Client: The target is a bacterial DUF779 domain-containing protein.

Target sequence: MIKRIIATEKALAVLSQLQAKHGSLMVYQSGGCCEGSAPLCLPQGELFIGDNDICLGSLLNQQIPFYIGKAQFEYWQYTQLILDVIDGNNGTFSLEQADNLCFVTRSRLFTDEELTQLEPLQTIIS

Starting binder: SLEERLRRLARRFRRIKRRLAERFREFLERGGHSPEQIANYAREYEEMLRINEKRYREFAEKIIREAQQ

This is the structural model for those sequences.
Amino acid sequence: MIKRIIATEKALAVLSQLQAKHGSLMVYQSGGCCEGSAPLCLPQGELFIGDNDICLGSLLNQQIPFYIGKAQFEYWQYTQLILDVIDGNNGTFSLEQADNLCFVTRSRLFTDEELTQLEPLQTIIS
Amino acid sequence: SLEERLRRLARRFRRIKRRLAERFREFLERGGHSPEQIANYAREYEEMLRINEKRYREFAEKIIREAQQ
């Protein structure tokens, strides 16, 4: 099965460090402008997640849910999202910003074959 | 009950606001930020408050609607 959201090794290492420091985490793909949206890494529960959000999958051995709004999913559903991390501070409220790091979401289109093999969407537990 | 559900939601929203303010304070305490960096972080802090307040209102309206059915 093809995953809808994956992360680079660097991003996983940073997520692991943040989890050790802050406890349970979540990642939310900001829903403002499509290409201007940035991922937010937050303590689990710091952002209300409701009926208009979708869990694309979980990162770091299924420990960290990655959410996106339904409207954003309509736009992004044909792409694989790849959580990466770069040096620098982009001015978001994401937890990694305290360490002068910035999560970024990269994307690539699924092939036609990959679209037939996607993982089912995860159920959001509220 | 309706009242209990709304109180629990309000407490969660107040806790979220407190945590966000705490993280903004921590950002300022680290120092070494330009005025532009401070302004950008303040803008993001306010956006997080706005998003959560909007979602808080949506959840409250849903709870009220469900209680009326």
């Amino acid at each position: 099965m093809i995953k809808r959201i994956i992360a680079t090794e660097k991003a996983l290492a940073v997520l692991s460090q943040l989890q050790a420091k802050h406890g349970s985490l979540m990642v939310y793909q900001s829903g403002g402008c499509c290409e201007g949206s940035a991922p937010l890494c937050l303590p689990q529960g710091e952002l209300f997640i409701g009926d208009n959000d979708i869990c694309l999958g979980s990162l770091l051995n299924q420990q960290i849910p990655f959410y996106i709004g339904k409207a954003q999913f309509e736009y992004w559903q044909y792409t694989q999202l790849i959580l990466d991390v770069i040096d620098g501070n982009n001015g978001t409220f994401s937890l990694e910003q305290a360490d002068n790091l910035c999560f970024v979401t990269r994307s690539r289109l699924f092939t036609d074959e990959e679209l037939t093999q996607l993982e089912p969407l995860q159920t959001i537990i509220s | 009950s309706l009242e209990e559900r709304l109180r629990r939601l309000a407490r969660r929203f107040r806790r979220i606001k407190r945590r966000l303010a705490e993280r903004f304070r921590e950002f300022l305490e680290r120092g070494g930020h330009s005025p532009e960096q401070i302004a950008n972080y303040a803008r993001e802090y306010e956006e997080m408050l706005r998003i959560n307040e909007k979602r808080y209102r949506e959840f409250a309206e849903k709870i009220i609607r469900e209680a009326q059915q």

Consultant: Every structure and binding effect here comes from computation, not measurement.

Client: Is a candidate with R19→F and N52→D in the binder predicted to bind more weakly than the starting design, or more strongly?

Consultant: Far more weakly, most likely. Binder R19 only grazes target P43 and E46, but binder N52 hydrogen-bonds to the backbone of target E46 and F48. Aspartate cannot donate such bonds, which may be the trouble, though the substitutions come together and no reliable pose emerges. The starting binder remains the working design.

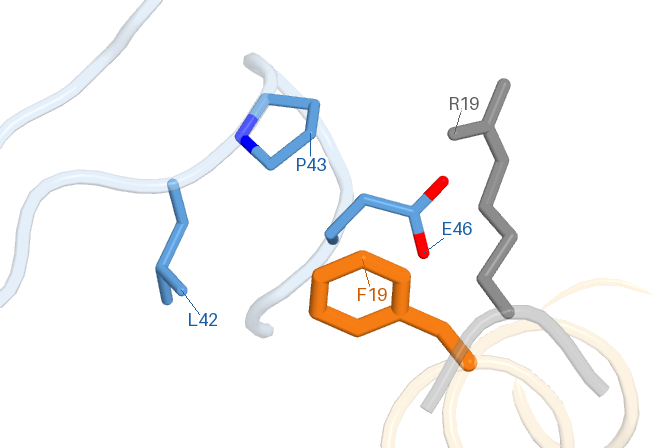
R19→F near target L42, P43 and E46, with old side chains gray, new ones orange and target residues blue. These views use one predicted model apiece and draw its polar contacts as dashes; a bond that most other predictions lack is treated as absent in the text.

Client: What is the expected affinity change for R30→S with N52→Q?

Consultant: A predicted decrease, so neither stays. Binder R30 has little target contact to lose. Glutamine at binder 52 still bonds to the backbone of target E46, but loses both its bond and its packing with F48. The longer amide probably fits this loop less well.

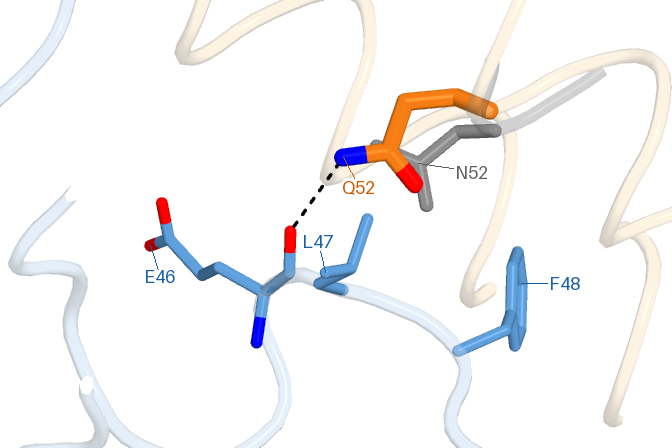
N52→Q beside target E46, L47 and F48.

Client: Would swapping in Y41→R, F59→N and K62→R improve our hit?

Consultant: Yes, a predicted improvement, and this becomes the working design. On the binder's second helix, R41 keeps the tyrosine's packing against target F93 and adds a hydrogen bond to the T92 backbone. N59 gives up most of the packing on target F48, I49 and G50, while R62 preserves the salt bridge to target D51. The new bond may help, but this candidate cannot apportion credit.

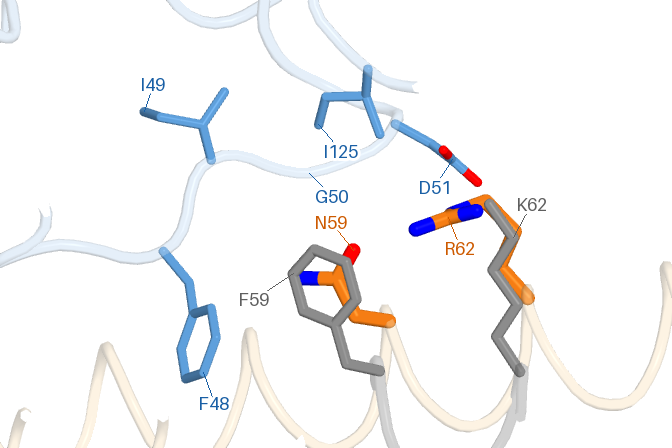
F59→N and K62→R near target F48, I49, G50, D51 and I125.

Client: Give me a call on L20→H with Y56→I: keep, cut, or indifferent?

Consultant: Cut; predicted binding worsens sharply. Binder L20 rests against target E46 and F93, and binder Y56 against target F48. A more polar histidine or a smaller isoleucine could spoil that packing, but without a dependable pose I cannot say which.

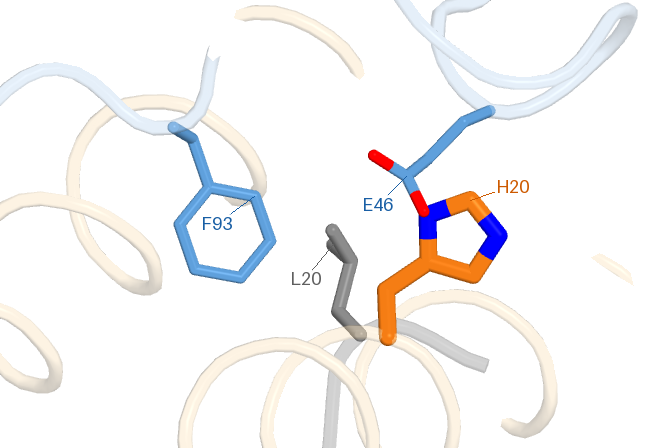
L20→H overlaid on the earlier pose, with target E46 and F93.

Client: Is the candidate with M48→L and I51→M expected to bind more weakly than the working design, or more strongly?

Consultant: More strongly, most likely, so both carry forward. Binder L48 covers target L42 and F93 as methionine did. Binder I51 hardly reached target L47, whereas the longer M51 packs against both L47 and Y28, plausibly filling out a hydrophobic patch. Binder E58 also gains a hydrogen bond to the target's N52, and binder N59 one to the target's I49 backbone.

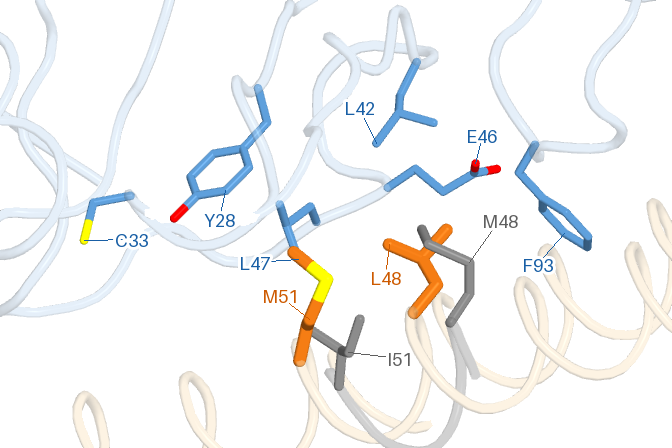
M48→L and I51→M among target Y28, L42, L47 and F93.

Client: What affinity change do you expect from E44→D?

Consultant: A predicted increase, and it joins the working design. Binder E44 just packs against target T92. Aspartate retains that, touches target F93 and hydrogen-bonds to its backbone. The charge is unchanged, so the shorter reach probably positions the carboxylate better.

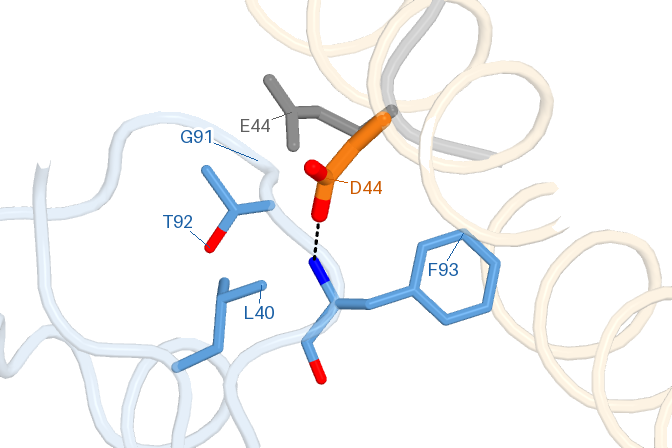
E44→D beside target G91, T92 and F93.

Client: Would swapping in F13→L improve our hit?

Consultant: No, it is predicted to be a lateral change, so F13 stays. Either side chain packs against target F48 from the binder's first helix, suggesting that an aromatic ring is optional here.

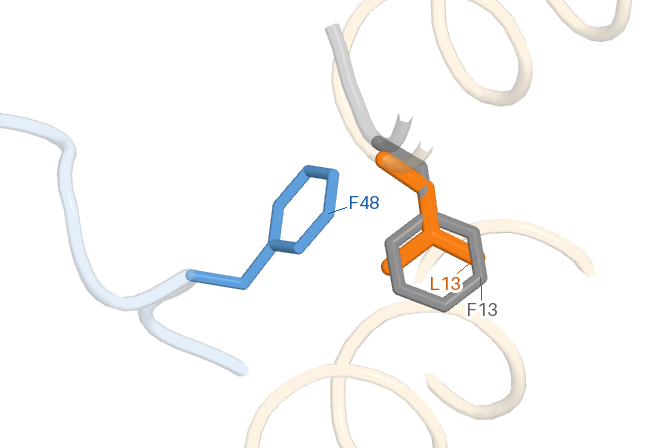
F13→L beside target F48.

Client: Your call on F24→P: keep, cut, or indifferent?

Consultant: Cut; modelled binding worsens greatly. Binder F24 only brushes target F93, and proline makes no lasting contact. Yet the pose shifts, and binder F13, I16 and L20 lose packing against target F48, E46 and F93, respectively. Proline lacks the backbone NH that a helix needs, so it probably distorts the first helix.

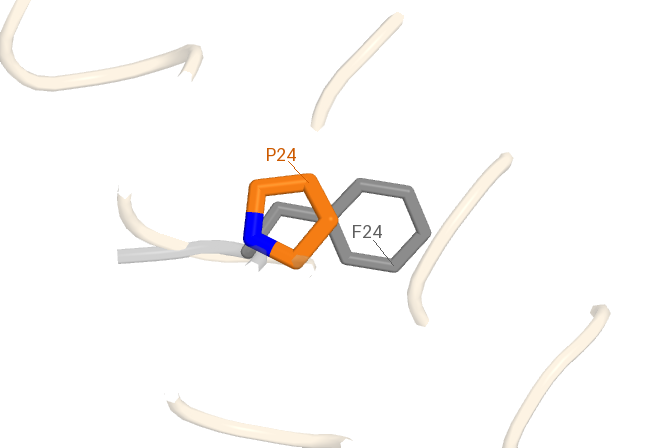
F24→P with the earlier binder laid onto the candidate's pose and no target residue near enough to draw.

Client: Is the Y45→N candidate predicted to bind more weakly or more strongly?

Consultant: Much more weakly, most likely, so Y45 stays. This binder tyrosine lies against target F93, and with asparagine the complex has no trustworthy pose. A small polar amide presumably cannot replace the ring's broad packing surface.

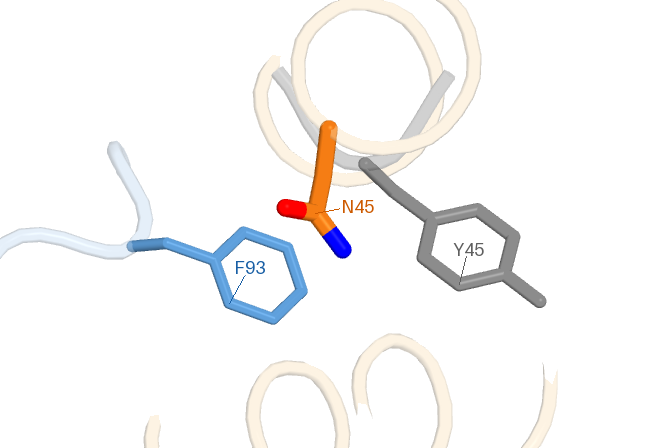
Y45→N overlaid on the earlier pose, with target F93.

Client: What is the expected affinity change for F24→L?

Consultant: None to speak of in the prediction, and F24 stays. Leucine skims target F93 much as phenylalanine does, and binder R23 adds packing against target E46. Leucine suits a helix, which supports the idea that proline's problem is the backbone.

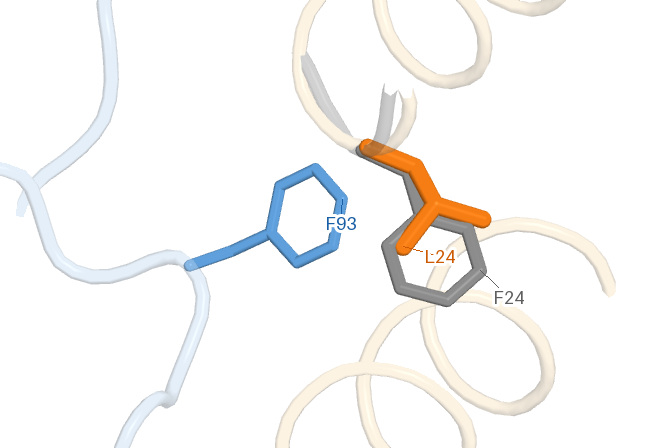
F24→L near target F93.

Client: Would trading the working design for R62→S improve our hit?

Consultant: No, the predicted change is lateral, so R62 remains. Serine loses the salt bridge to target D51, and the pose moves. Binder F13, L20 and R23 lose contacts, while binder R12, R19 and R23 find new ones at target I49, G45 and P43. These may compensate; either way, the bridge looks dispensable.

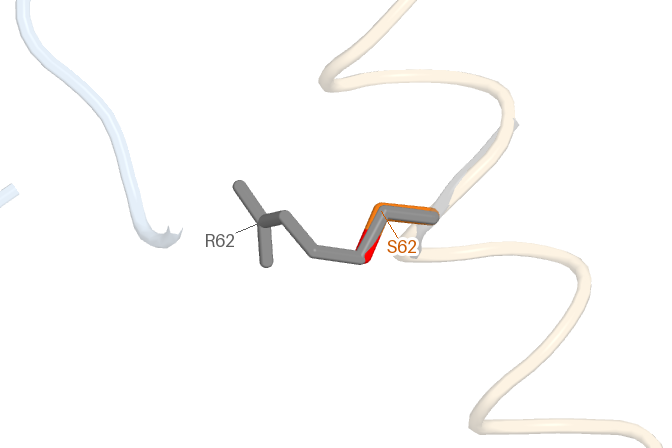
R62→S with the earlier binder laid onto the candidate's pose and no target residue near enough to draw.

Client: Keep, cut, or indifferent on R41→Y?

Consultant: Cut; predicted binding worsens. Tyrosine still packs against target G91, T92 and F93, but lacks arginine's hydrogen bonds to the G91 and T92 backbone. Binder Q37 also loses its bond to the target's N89 backbone. This lone reversal supports arginine, probably because its long, flexible side chain can donate to the loop's carbonyls.

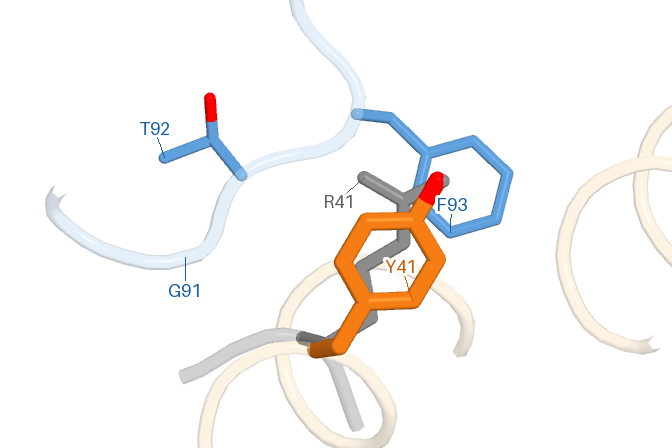
R41→Y against target G91, T92 and F93.

Client: Is the candidate with N52→Q and N59→G expected to bind more weakly or more strongly?

Consultant: Far more weakly, most likely, so both are dropped. This time binder Q52 holds the backbone of target F48 but releases E46. G59 loses the bond to the target's I49 backbone, and the pose shifts. In neither candidate does glutamine bridge the loop as asparagine does, although glycine may also loosen the helix.

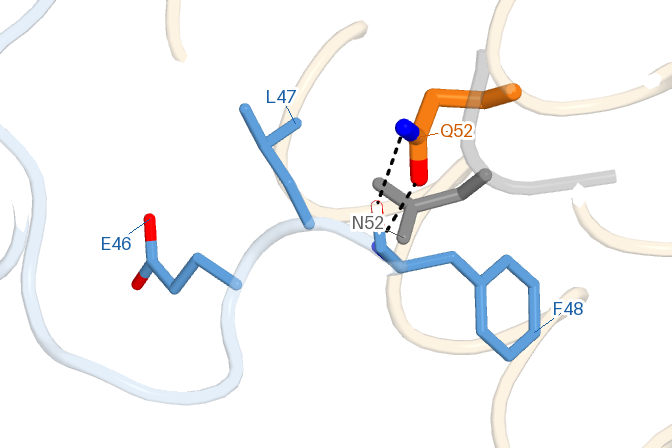
N52→Q beside target E46, L47 and F48.

Client: What affinity change do you expect for R12→E with D44→S?

Consultant: A predicted increase, making this the working design. Binder 12 packs against target F48 with either charge. Binder S44 keeps the T92 contact and the bond to the target's F93 backbone, but no longer packs on F93. Binder F24 and L48 gain packing on target F93 and L42. Serine may let the helices settle closer, but neither substitution is isolated.

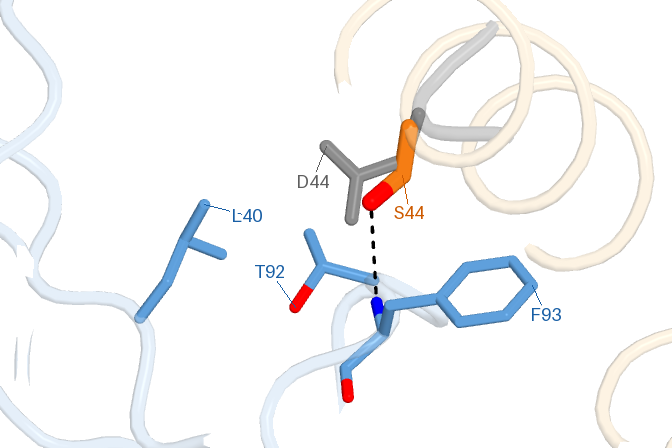
D44→S near target L40, T92 and F93.

Client: Would swapping in E36→L and S44→F improve our hit?

Consultant: No, a predicted setback, so neither is kept. Binder 36 loses only a glancing contact with target N90. F44 packs against target G91 and T92 but cannot hydrogen-bond to the F93 backbone, and binder R41 loses its packing on G91 and T92. The ring may be crowding out its neighbor.

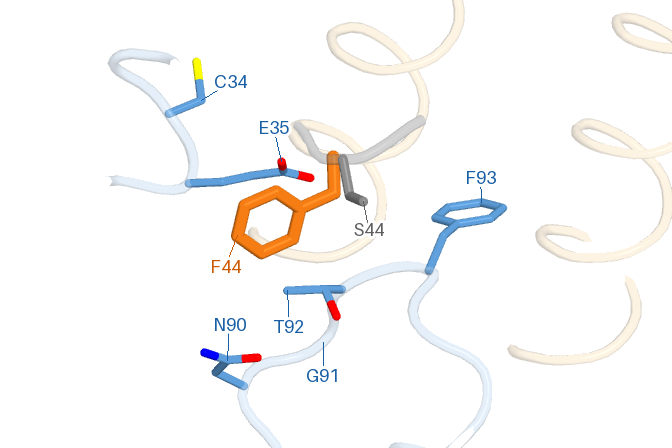
S44→F near target N90, G91, T92 and F93.

Client: And your call on F27→L, S44→D and E47→I?

Consultant: Cut; predicted binding worsens severely. Binder L27 gains packing on target F93, and D44 keeps the bond to that residue's backbone. Binder I47, however, cannot make glutamate's hydrogen bond to target S30, and binder I16, Q37 and R41 each lose contact with part of the target. The S30 bond is a suspect, but these combined changes leave the size of the drop unexplained.

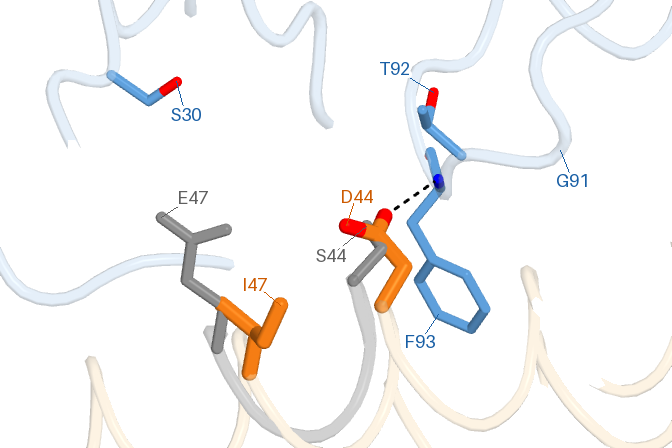
S44→D and E47→I near target S30, G91, T92 and F93.

Client: Which design comes out best overall?

Consultant: The working design carrying R12→E, Y41→R, E44→S, M48→L, I51→M, F59→N and K62→R. It is predicted to bind far better than the starting binder, with a confidently modelled interface.

Final sequence: SLEERLRRLAREFRRIKRRLAERFREFLERGGHSPEQIANRARSYEELLRMNEKRYRENAERIIREAQQ

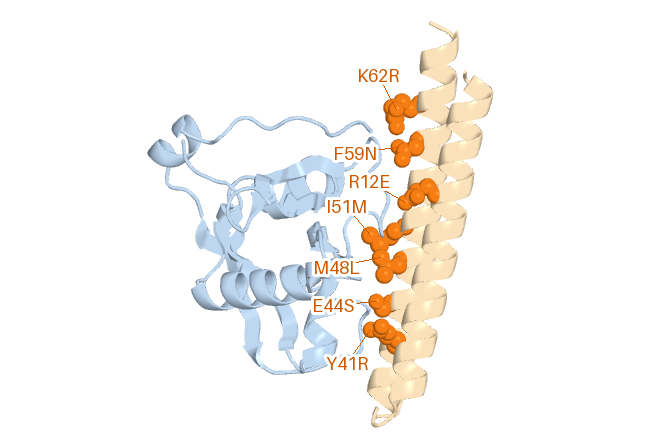
The final complex, with the target pale blue, the binder pale orange and side chains differing from the start as orange spheres.

Client: What does this target want from a binder?

Consultant: The predictions favor hydrophobic cover for its loop residues F48 and F93. Binder L9, F13, I16 and Y56 surround F48, while L20, Y45 and L48 meet F93. Leucine serves about as well at 13 or 24, but 45 seems to need more than a small amide. Methionine at 51 extends the packing to target Y28 and L47.

They also favor polar side chains sized to reach the target's loop backbone: asparagine at binder 52, arginine at 41, and a short serine or aspartate at 44. Binder R23 and R55 pair with target E46 and D53 but are never varied, while the charge at 62 appears optional.

They disfavor proline at binder 24, asparagine at 45 and tyrosine at 41. On less certain evidence from combined substitutions, they also argue against replacing binder N52, putting a bulky ring at 44, changing L20 and Y56 together, or giving up E47's bond to target S30.